The binder covers a largely helical face of a bacterial HPt domain-containing protein. Hydrophobic side chains gather on one part of this surface, while glutamines, threonines, arginines and a histidine make the rest more polar. The binder is a 125-residue nanobody, numbered sequentially along its chain, as is the target, rather than by an antibody convention. All structures and changes in binding described here are computed, and none is measured in a laboratory.

Target sequence: MASLSSEPRITAPALDRPIDLVHLSRVAFGDRALEREVLGLFMRQSAIQLDRLKGARTAQTFGVAAHTLKGSALGIGAQHVAIIAAEAEALAGQHDTAEAFEVLARLEARVAESHLYISQLLAGGH

Starting nanobody: QVQLQESGGGLVQPGGSLRLSCAASGFTVRFASIGWFRQAPGKEREFVAASSGLGGSTNYADSVKGRFTISTDNAKNTVYLQMNSLNSGDTAVYYCAANFLAADASPNEELYDYWGQGTQVTVSS

Backbone model:
Amino acid sequence: MASLSSEPRITAPALDRPIDLVHLSRVAFGDRALEREVLGLFMRQSAIQLDRLKGARTAQTFGVAAHTLKGSALGIGAQHVAIIAAEAEALAGQHDTAEAFEVLARLEARVAESHLYISQLLAGGH
Amino acid sequence: QVQLQESGGGLVQPGGSLRLSCAASGFTVRFASIGWFRQAPGKEREFVAASSGLGGSTNYADSVKGRFTISTDNAKNTVYLQMNSLNSGDTAVYYCAANFLAADASPNEELYDYWGQGTQVTVSS
């Protein structure tokens, strides 16, 4: 059954969503204005930290950026991003290797996925 | 626009008290870890205290435990540092800083991306 065209597309199971909406509601105390603020903060933070990861020249810079992104993702329920950010954090000592570049490519994909989903939520009046 | 503005610094005698304020705009302090750091002349910046709205936790440097208290007024979107029993070792510029969406009250300044301008605290007789 198709949803009404004006409604957000929340047909996927909660475990498959880029953002755990139950967790988001809990963090924002069910307040929609606060939910929108948290989503906006994550979009800003994740973009910044992904750029830092891609440009990192030291293990320390890479590790701090991965840690920050992991923490932010966990904080709002962005579990797909959090999982890959944790992998990146573990590779900080190998930040300039093919393995690290592969993890960053997967991380970039999950961040892009989360940004698209968040944009749909914000446009749809979630 | 994210901004952090410290206030409440000044000159105080040893044993005295001050309350510093960190007024935030552009975000809700509940969704961040807010840390206080200080830098004395000729020294490296050091951690003082932090609190996280998401994690509900606080953290204090050993040198200030029992004398300093961090607290939050969500209605004013402001974090406070109450400083009691001040001594000359507390003389420094005090900064507040924010780490968005952090659940821990980390002492690692590298995790804090947004910083205020600082407020001077001077303890002298």

At the start, the binder's F31 in CDR1 lies against the target's V27, L34, E37, V38 and L41. In CDR3, L101 meets the target's L41, F42, S72 and I76, while D113 pairs with its Q49 and R52. Each variant is made from, and compared with, the best design so far, called the reference.

## Variant 1: serine at 100

Changing F to S at position 100, in CDR3, raises predicted affinity. The phenylalanine rests on the target's L41 and makes a backbone hydrogen bond to S72, whereas serine only grazes L41 and Q45. Elsewhere, the binder's R30 and L54 settle against the target's L34 and G75, while its T28 and E110 each lose a hydrogen bond. Removing the ring may let the loops seat differently, since the serine itself offers little. This variant becomes the reference.

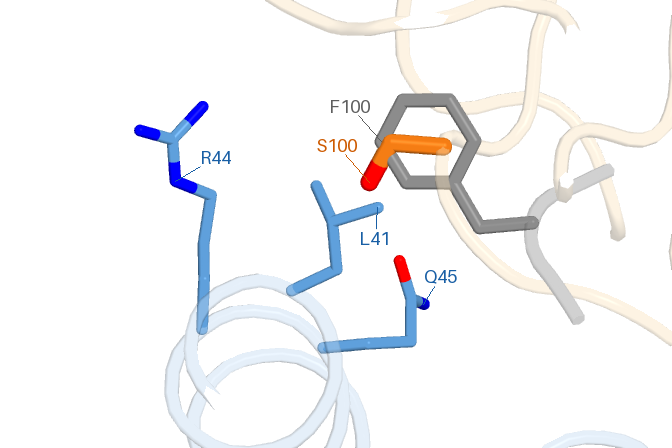
F to S at position 100 beside the target's L41, R44 and Q45, with the old side chain gray, the new one orange and target residues blue. These views use one predicted model apiece and draw its polar contacts as dashes; a bond that most other predictions lack is treated as absent in the text.

## Variant 2: aspartate at 110

Predicted affinity is lower with E to D at position 110. This CDR3 glutamate lies against the target's V64 and makes a backbone hydrogen bond to R52. Aspartate exchanges both for a hydrogen bond to Q60. The charge is the same, so the loss plausibly comes from the shorter side chain, which has less hydrocarbon to lay against valine. E110 stays.

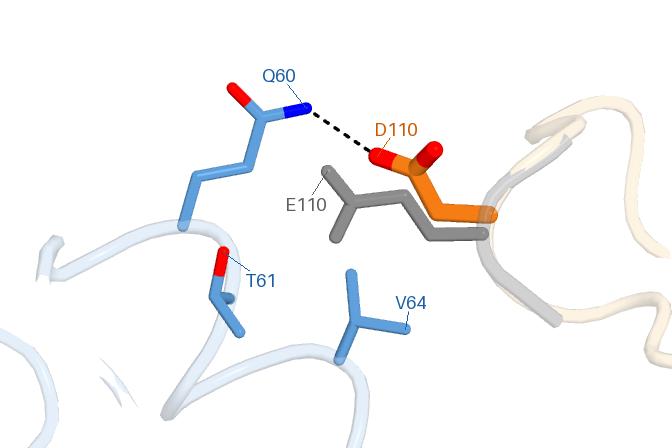
E to D at position 110, with the target's Q60, T61 and V64.

## Variant 3: tryptophan at 99

The mutation N to W at position 99, in CDR3, gives much lower predicted affinity. Asparagine sits lightly among the target's Q45, Q49 and T68, while tryptophan presses against H67, T68 and G71. The binder's A103 meanwhile loses G71, and its T28 and R30 lose their packing against E37 and L34. The large ring probably wins its contacts by displacing the binder, and it is not kept.

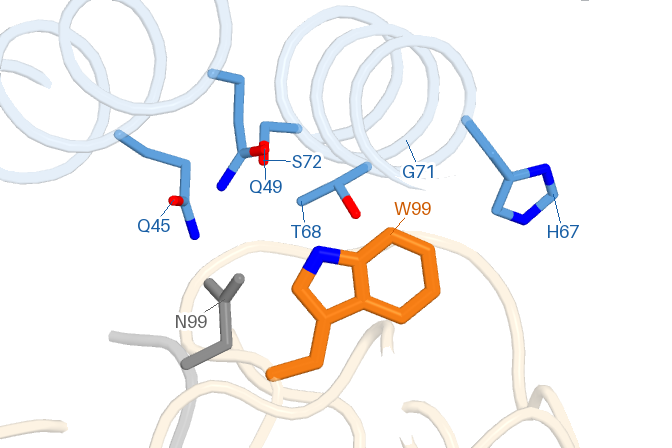
N to W at position 99, among the target's Q45, Q49, H67, T68, G71 and S72.

## Variant 4: phenylalanine at 54

With L to F at position 54, in CDR2, predicted affinity falls. Leucine touches the target's G75, and phenylalanine extends that reach to V27, V38 and I76. Such hydrophobic partners ought to suit it, but the binder's F31 loses V27, L111 loses T68, and D113 loses a hydrogen bond to Q45. The ring may intrude on space that the binder already uses. The reference keeps its leucine.

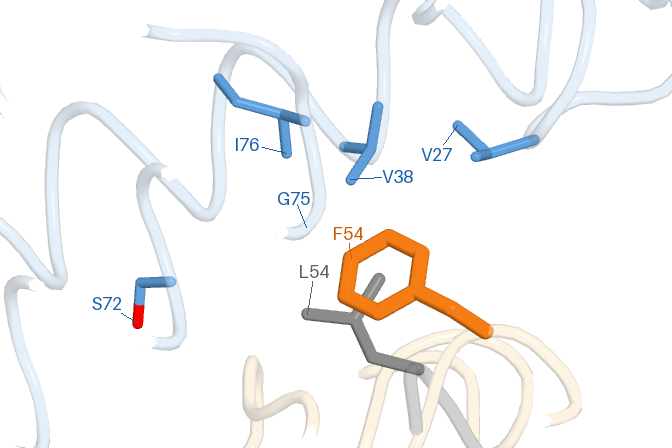
L to F at position 54, near the target's V27, V38, S72, G75 and I76.

## Variant 5: leucine at 112

Replacing Y with L at position 112 lowers predicted affinity sharply. Neither side chain at this CDR3 position touches the target consistently, although the neighboring L111 shifts from the target's T68 to V64. The contacts do not explain so large a loss. One possibility is that the tyrosine supports the loop's shape from within the nanobody. Y112 is retained.

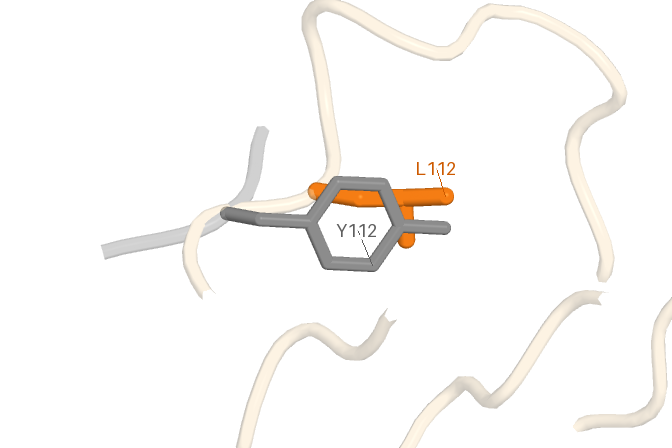
L in place of Y at position 112, with no target residue close enough to be drawn.

## Variant 6: leucine at 100

S to L at position 100 brings higher predicted affinity. Like serine, leucine only brushes the target's L41 and Q45, though it also reaches R44. The clearer changes involve the binder's backbone: G26 gains a hydrogen bond to the target's R44, and L101 gains bonds to Q45 and S72. A few contacts with G71, T68 and Q45 disappear elsewhere in CDR3. Leucine may help position the loop while fitting more easily than the original aromatic ring. The new reference carries L100.

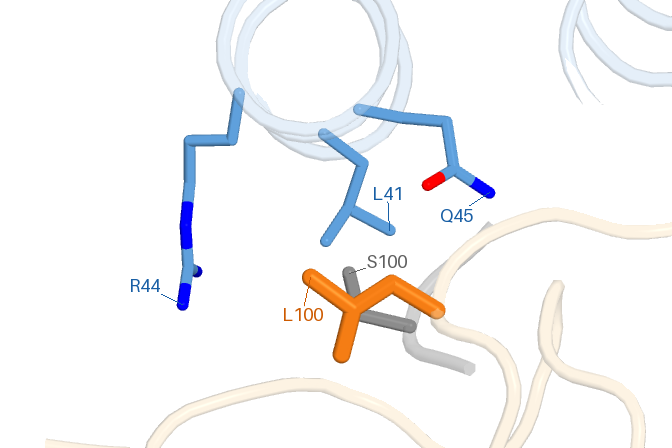
S to L at position 100, beside the target's L41, R44 and Q45.

## Variant 7: tyrosine at 111

Predicted affinity rises with L to Y at position 111, in CDR3. Leucine contacts the target's V64 and H67, while tyrosine keeps only V64. The binder's E110 switches its hydrogen bond from the target's Q60 to T61, and L101 comes to rest against Q45. Tyrosine's own contacts do not account for the gain, which may reflect a better arrangement of the loop. Y111 joins L100 in the reference.

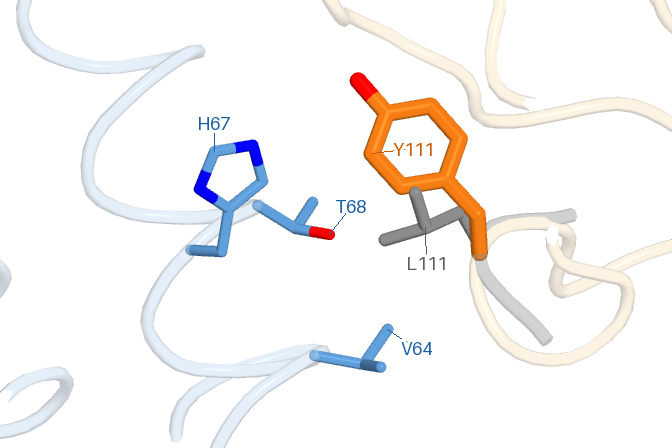
L to Y at position 111, with the target's V64, H67 and T68.

## Variant 8: proline at 100

Changing L to P at position 100 yields lower predicted affinity. In this reference the leucine lies against the target's R44, whereas proline meets Q45. The binder's G26 loses its hydrogen bond to R44, and both N99 and L101 lose theirs to Q45. Proline restricts the backbone and may bend it away from these partners, a cost that new packing farther along CDR3 evidently does not repay. L100 remains.

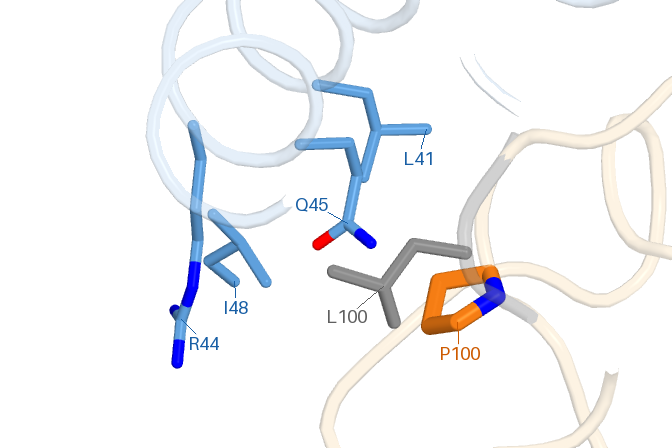
L to P at position 100, near the target's L41, R44, Q45 and I48.

## Variant 9: aspartate at 99

N to D at position 99 causes a large drop in predicted affinity. Asparagine now forms a hydrogen bond with the target's Q45, while aspartate makes only glancing contact with T68. The backbone bonds from the binder's G26 to R44 and L101 to Q45 also vanish. Aspartate has almost the same shape, but it is charged and lacks the amide hydrogen donor. Taken with the tryptophan result, this suggests a site that needs a compact, neutral polar group. The reference is unchanged.

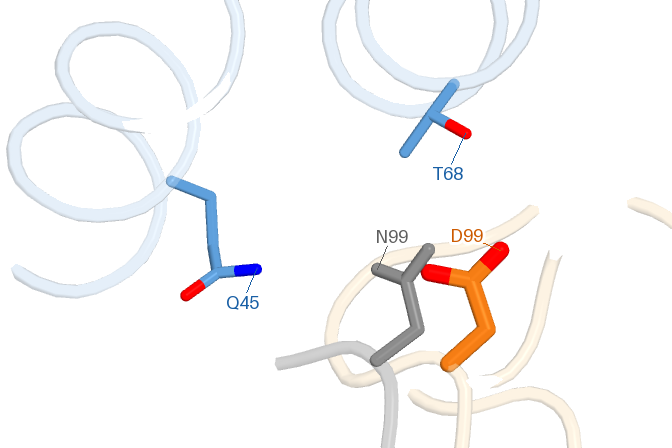
N to D at position 99, with the target's Q45 and T68.

## Variant 10: aspartate at 114

Predicted affinity is lower for Y to D at position 114, at the end of CDR3. Tyrosine leans on the target's I48, and aspartate finds no lasting partner. A short, charged side chain is a poor match for isoleucine, so lost hydrophobic contact is the likely cause, even though the binder's A103 and Y111 pick up G71 and T68. Y114 is kept.

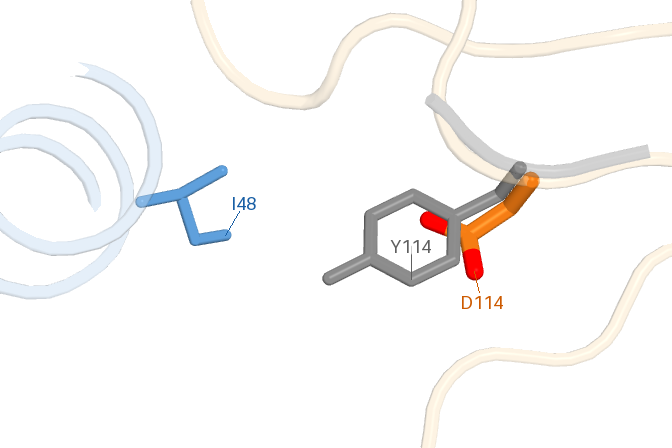
Y to D at position 114, beside the target's I48.

## Variant 11: isoleucine at 113

The mutation D to I at position 113 leaves predicted affinity about the same. This CDR3 aspartate forms a hydrogen bond with the target's Q49 and a salt bridge with R52. Isoleucine gives up both and nestles against I48. Charged pairs must pay for shedding water, which may be why a hydrophobic contact can substitute here. With no clear gain, the reference keeps D113.

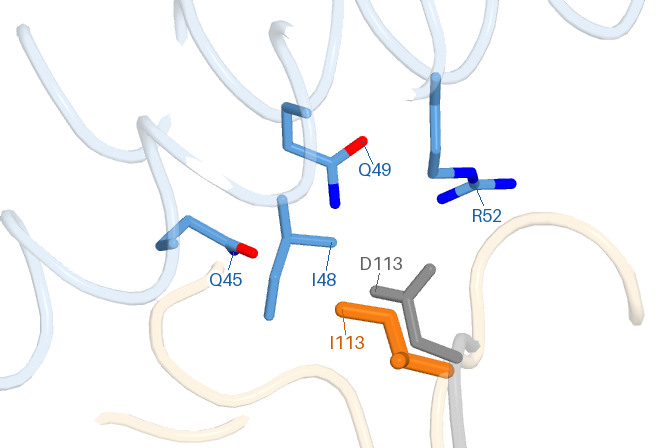
D to I at position 113, among the target's Q45, I48, Q49 and R52.

## Variant 12: tyrosine at 54

With L to Y at position 54, predicted affinity declines. Tyrosine preserves the contact with the target's G75 and adds a hydrogen bond to the backbone of G71. However, the binder's F31 loses L34, and L101 trades I76 for V38. As with phenylalanine, an aromatic ring here seems to unsettle neighboring hydrophobic contacts, so L54 stays.

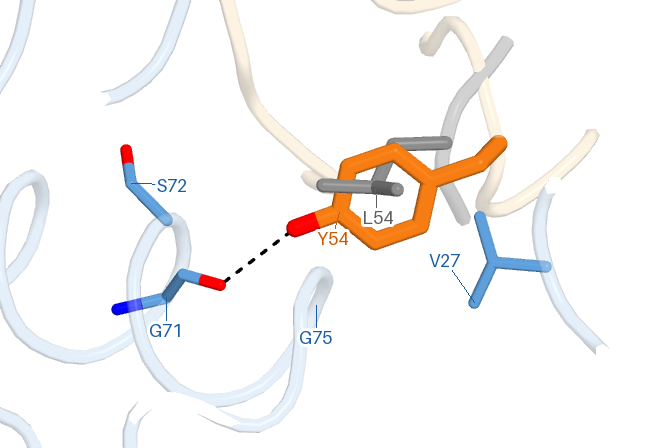
L to Y at position 54, near the target's V27, G71, S72 and G75.

## Variant 13: glutamate at 101

L to E at position 101 makes predicted affinity far lower. This CDR3 leucine is enclosed by the target's L41, F42, Q45, S72 and I76, with backbone hydrogen bonds to Q45 and S72. The variant cannot be placed reliably on the target, so its contacts are unknown. Burying a carboxylate among largely hydrophobic side chains would be costly, which probably explains the result. L101 is retained.

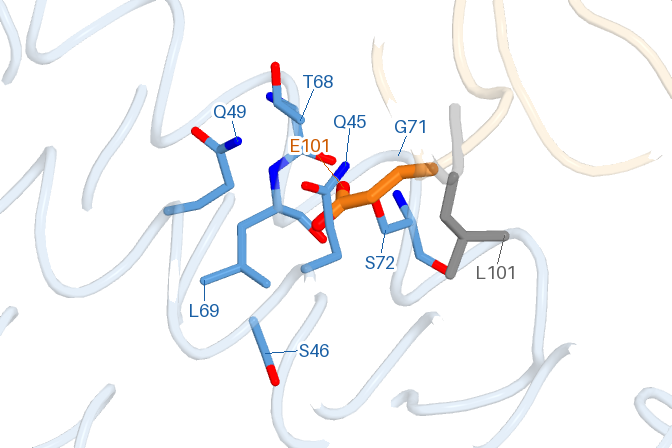
L to E at position 101, laid onto the reference's pose, with the target's Q45, S46, Q49, T68, L69, G71 and S72.

## Variant 14: threonine at 30

Predicted affinity is essentially unchanged by R to T at position 30, in CDR1. Arginine lies against the target's L34, while the shorter threonine has no persistent contact. That packing appears to add little, perhaps because the binder's F31 also covers L34. The reference stays as it is.

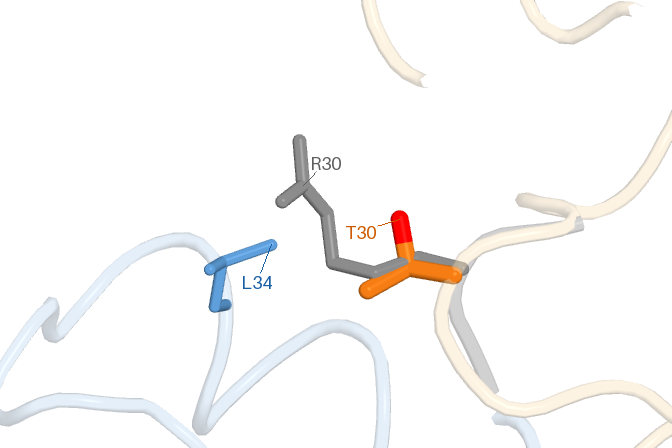
R to T at position 30, beside the target's L34.

## Variant 15: threonine at 104

Changing D to T at position 104, in CDR3, lowers predicted affinity. Aspartate forms a hydrogen bond with the target's H67, which threonine only skims. A carboxylate is a good partner for histidine's ring NH, and losing that pairing is the simplest explanation. D104 remains.

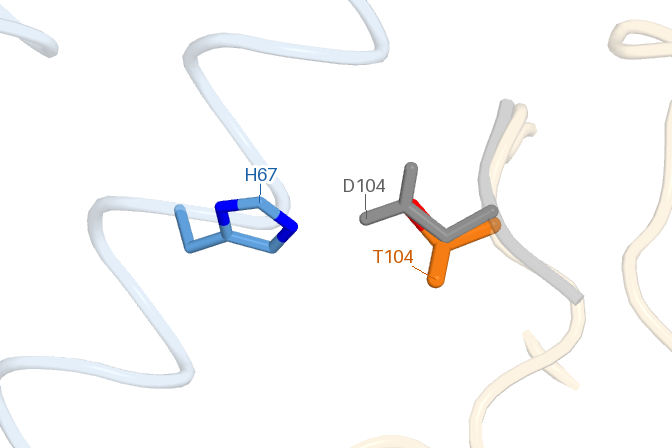
D to T at position 104, beside the target's H67.

## What the target asks of a binder

The best design is variant 7, which differs from the start by F to L at position 100 and L to Y at position 111. Its predicted affinity is much higher than the starting nanobody's, and its interface is modelled with confidence.

Final nanobody: QVQLQESGGGLVQPGGSLRLSCAASGFTVRFASIGWFRQAPGKEREFVAASSGLGGSTNYADSVKGRFTISTDNAKNTVYLQMNSLNSGDTAVYYCAANLLAADASPNEEYYDYWGQGTQVTVSS

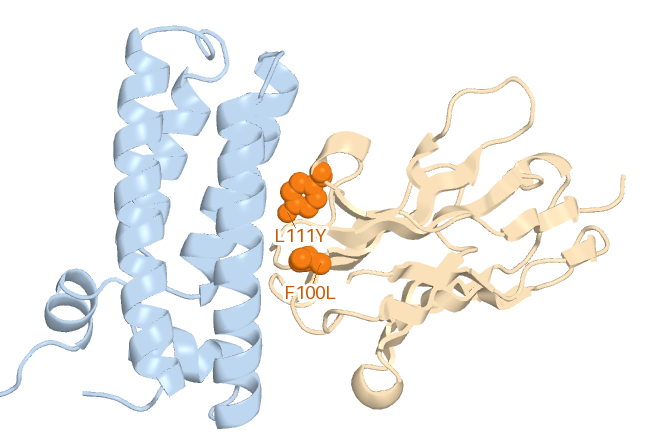
The final complex, with the target pale blue, the binder pale orange and the side chains that differ from the start as orange spheres.

The predictions favor a hydrophobic center, with the binder's L101 against the target's L41, F42 and I76. The binder's F31, never mutated here, covers the adjoining V27, L34, V38 and L41. Around this center they favor a compact, neutral N99 bonded to the target's Q45, and leucine at 100 beside R44. They also prefer D104 to pair with the target's H67, the longer acid E110 and the aromatic Y111 at V64, and Y114 against I48. The binder's Y112 matters despite having no steady contact, while positions 30 and 113 each tolerate the one substitution tried.

The choices to avoid are a negative charge at 99, 101 or 114, a bulky ring at 54 or 99, and proline at 100. On this surface, extra contacts from one side chain are no guarantee of higher predicted affinity, particularly when neighboring residues lose theirs.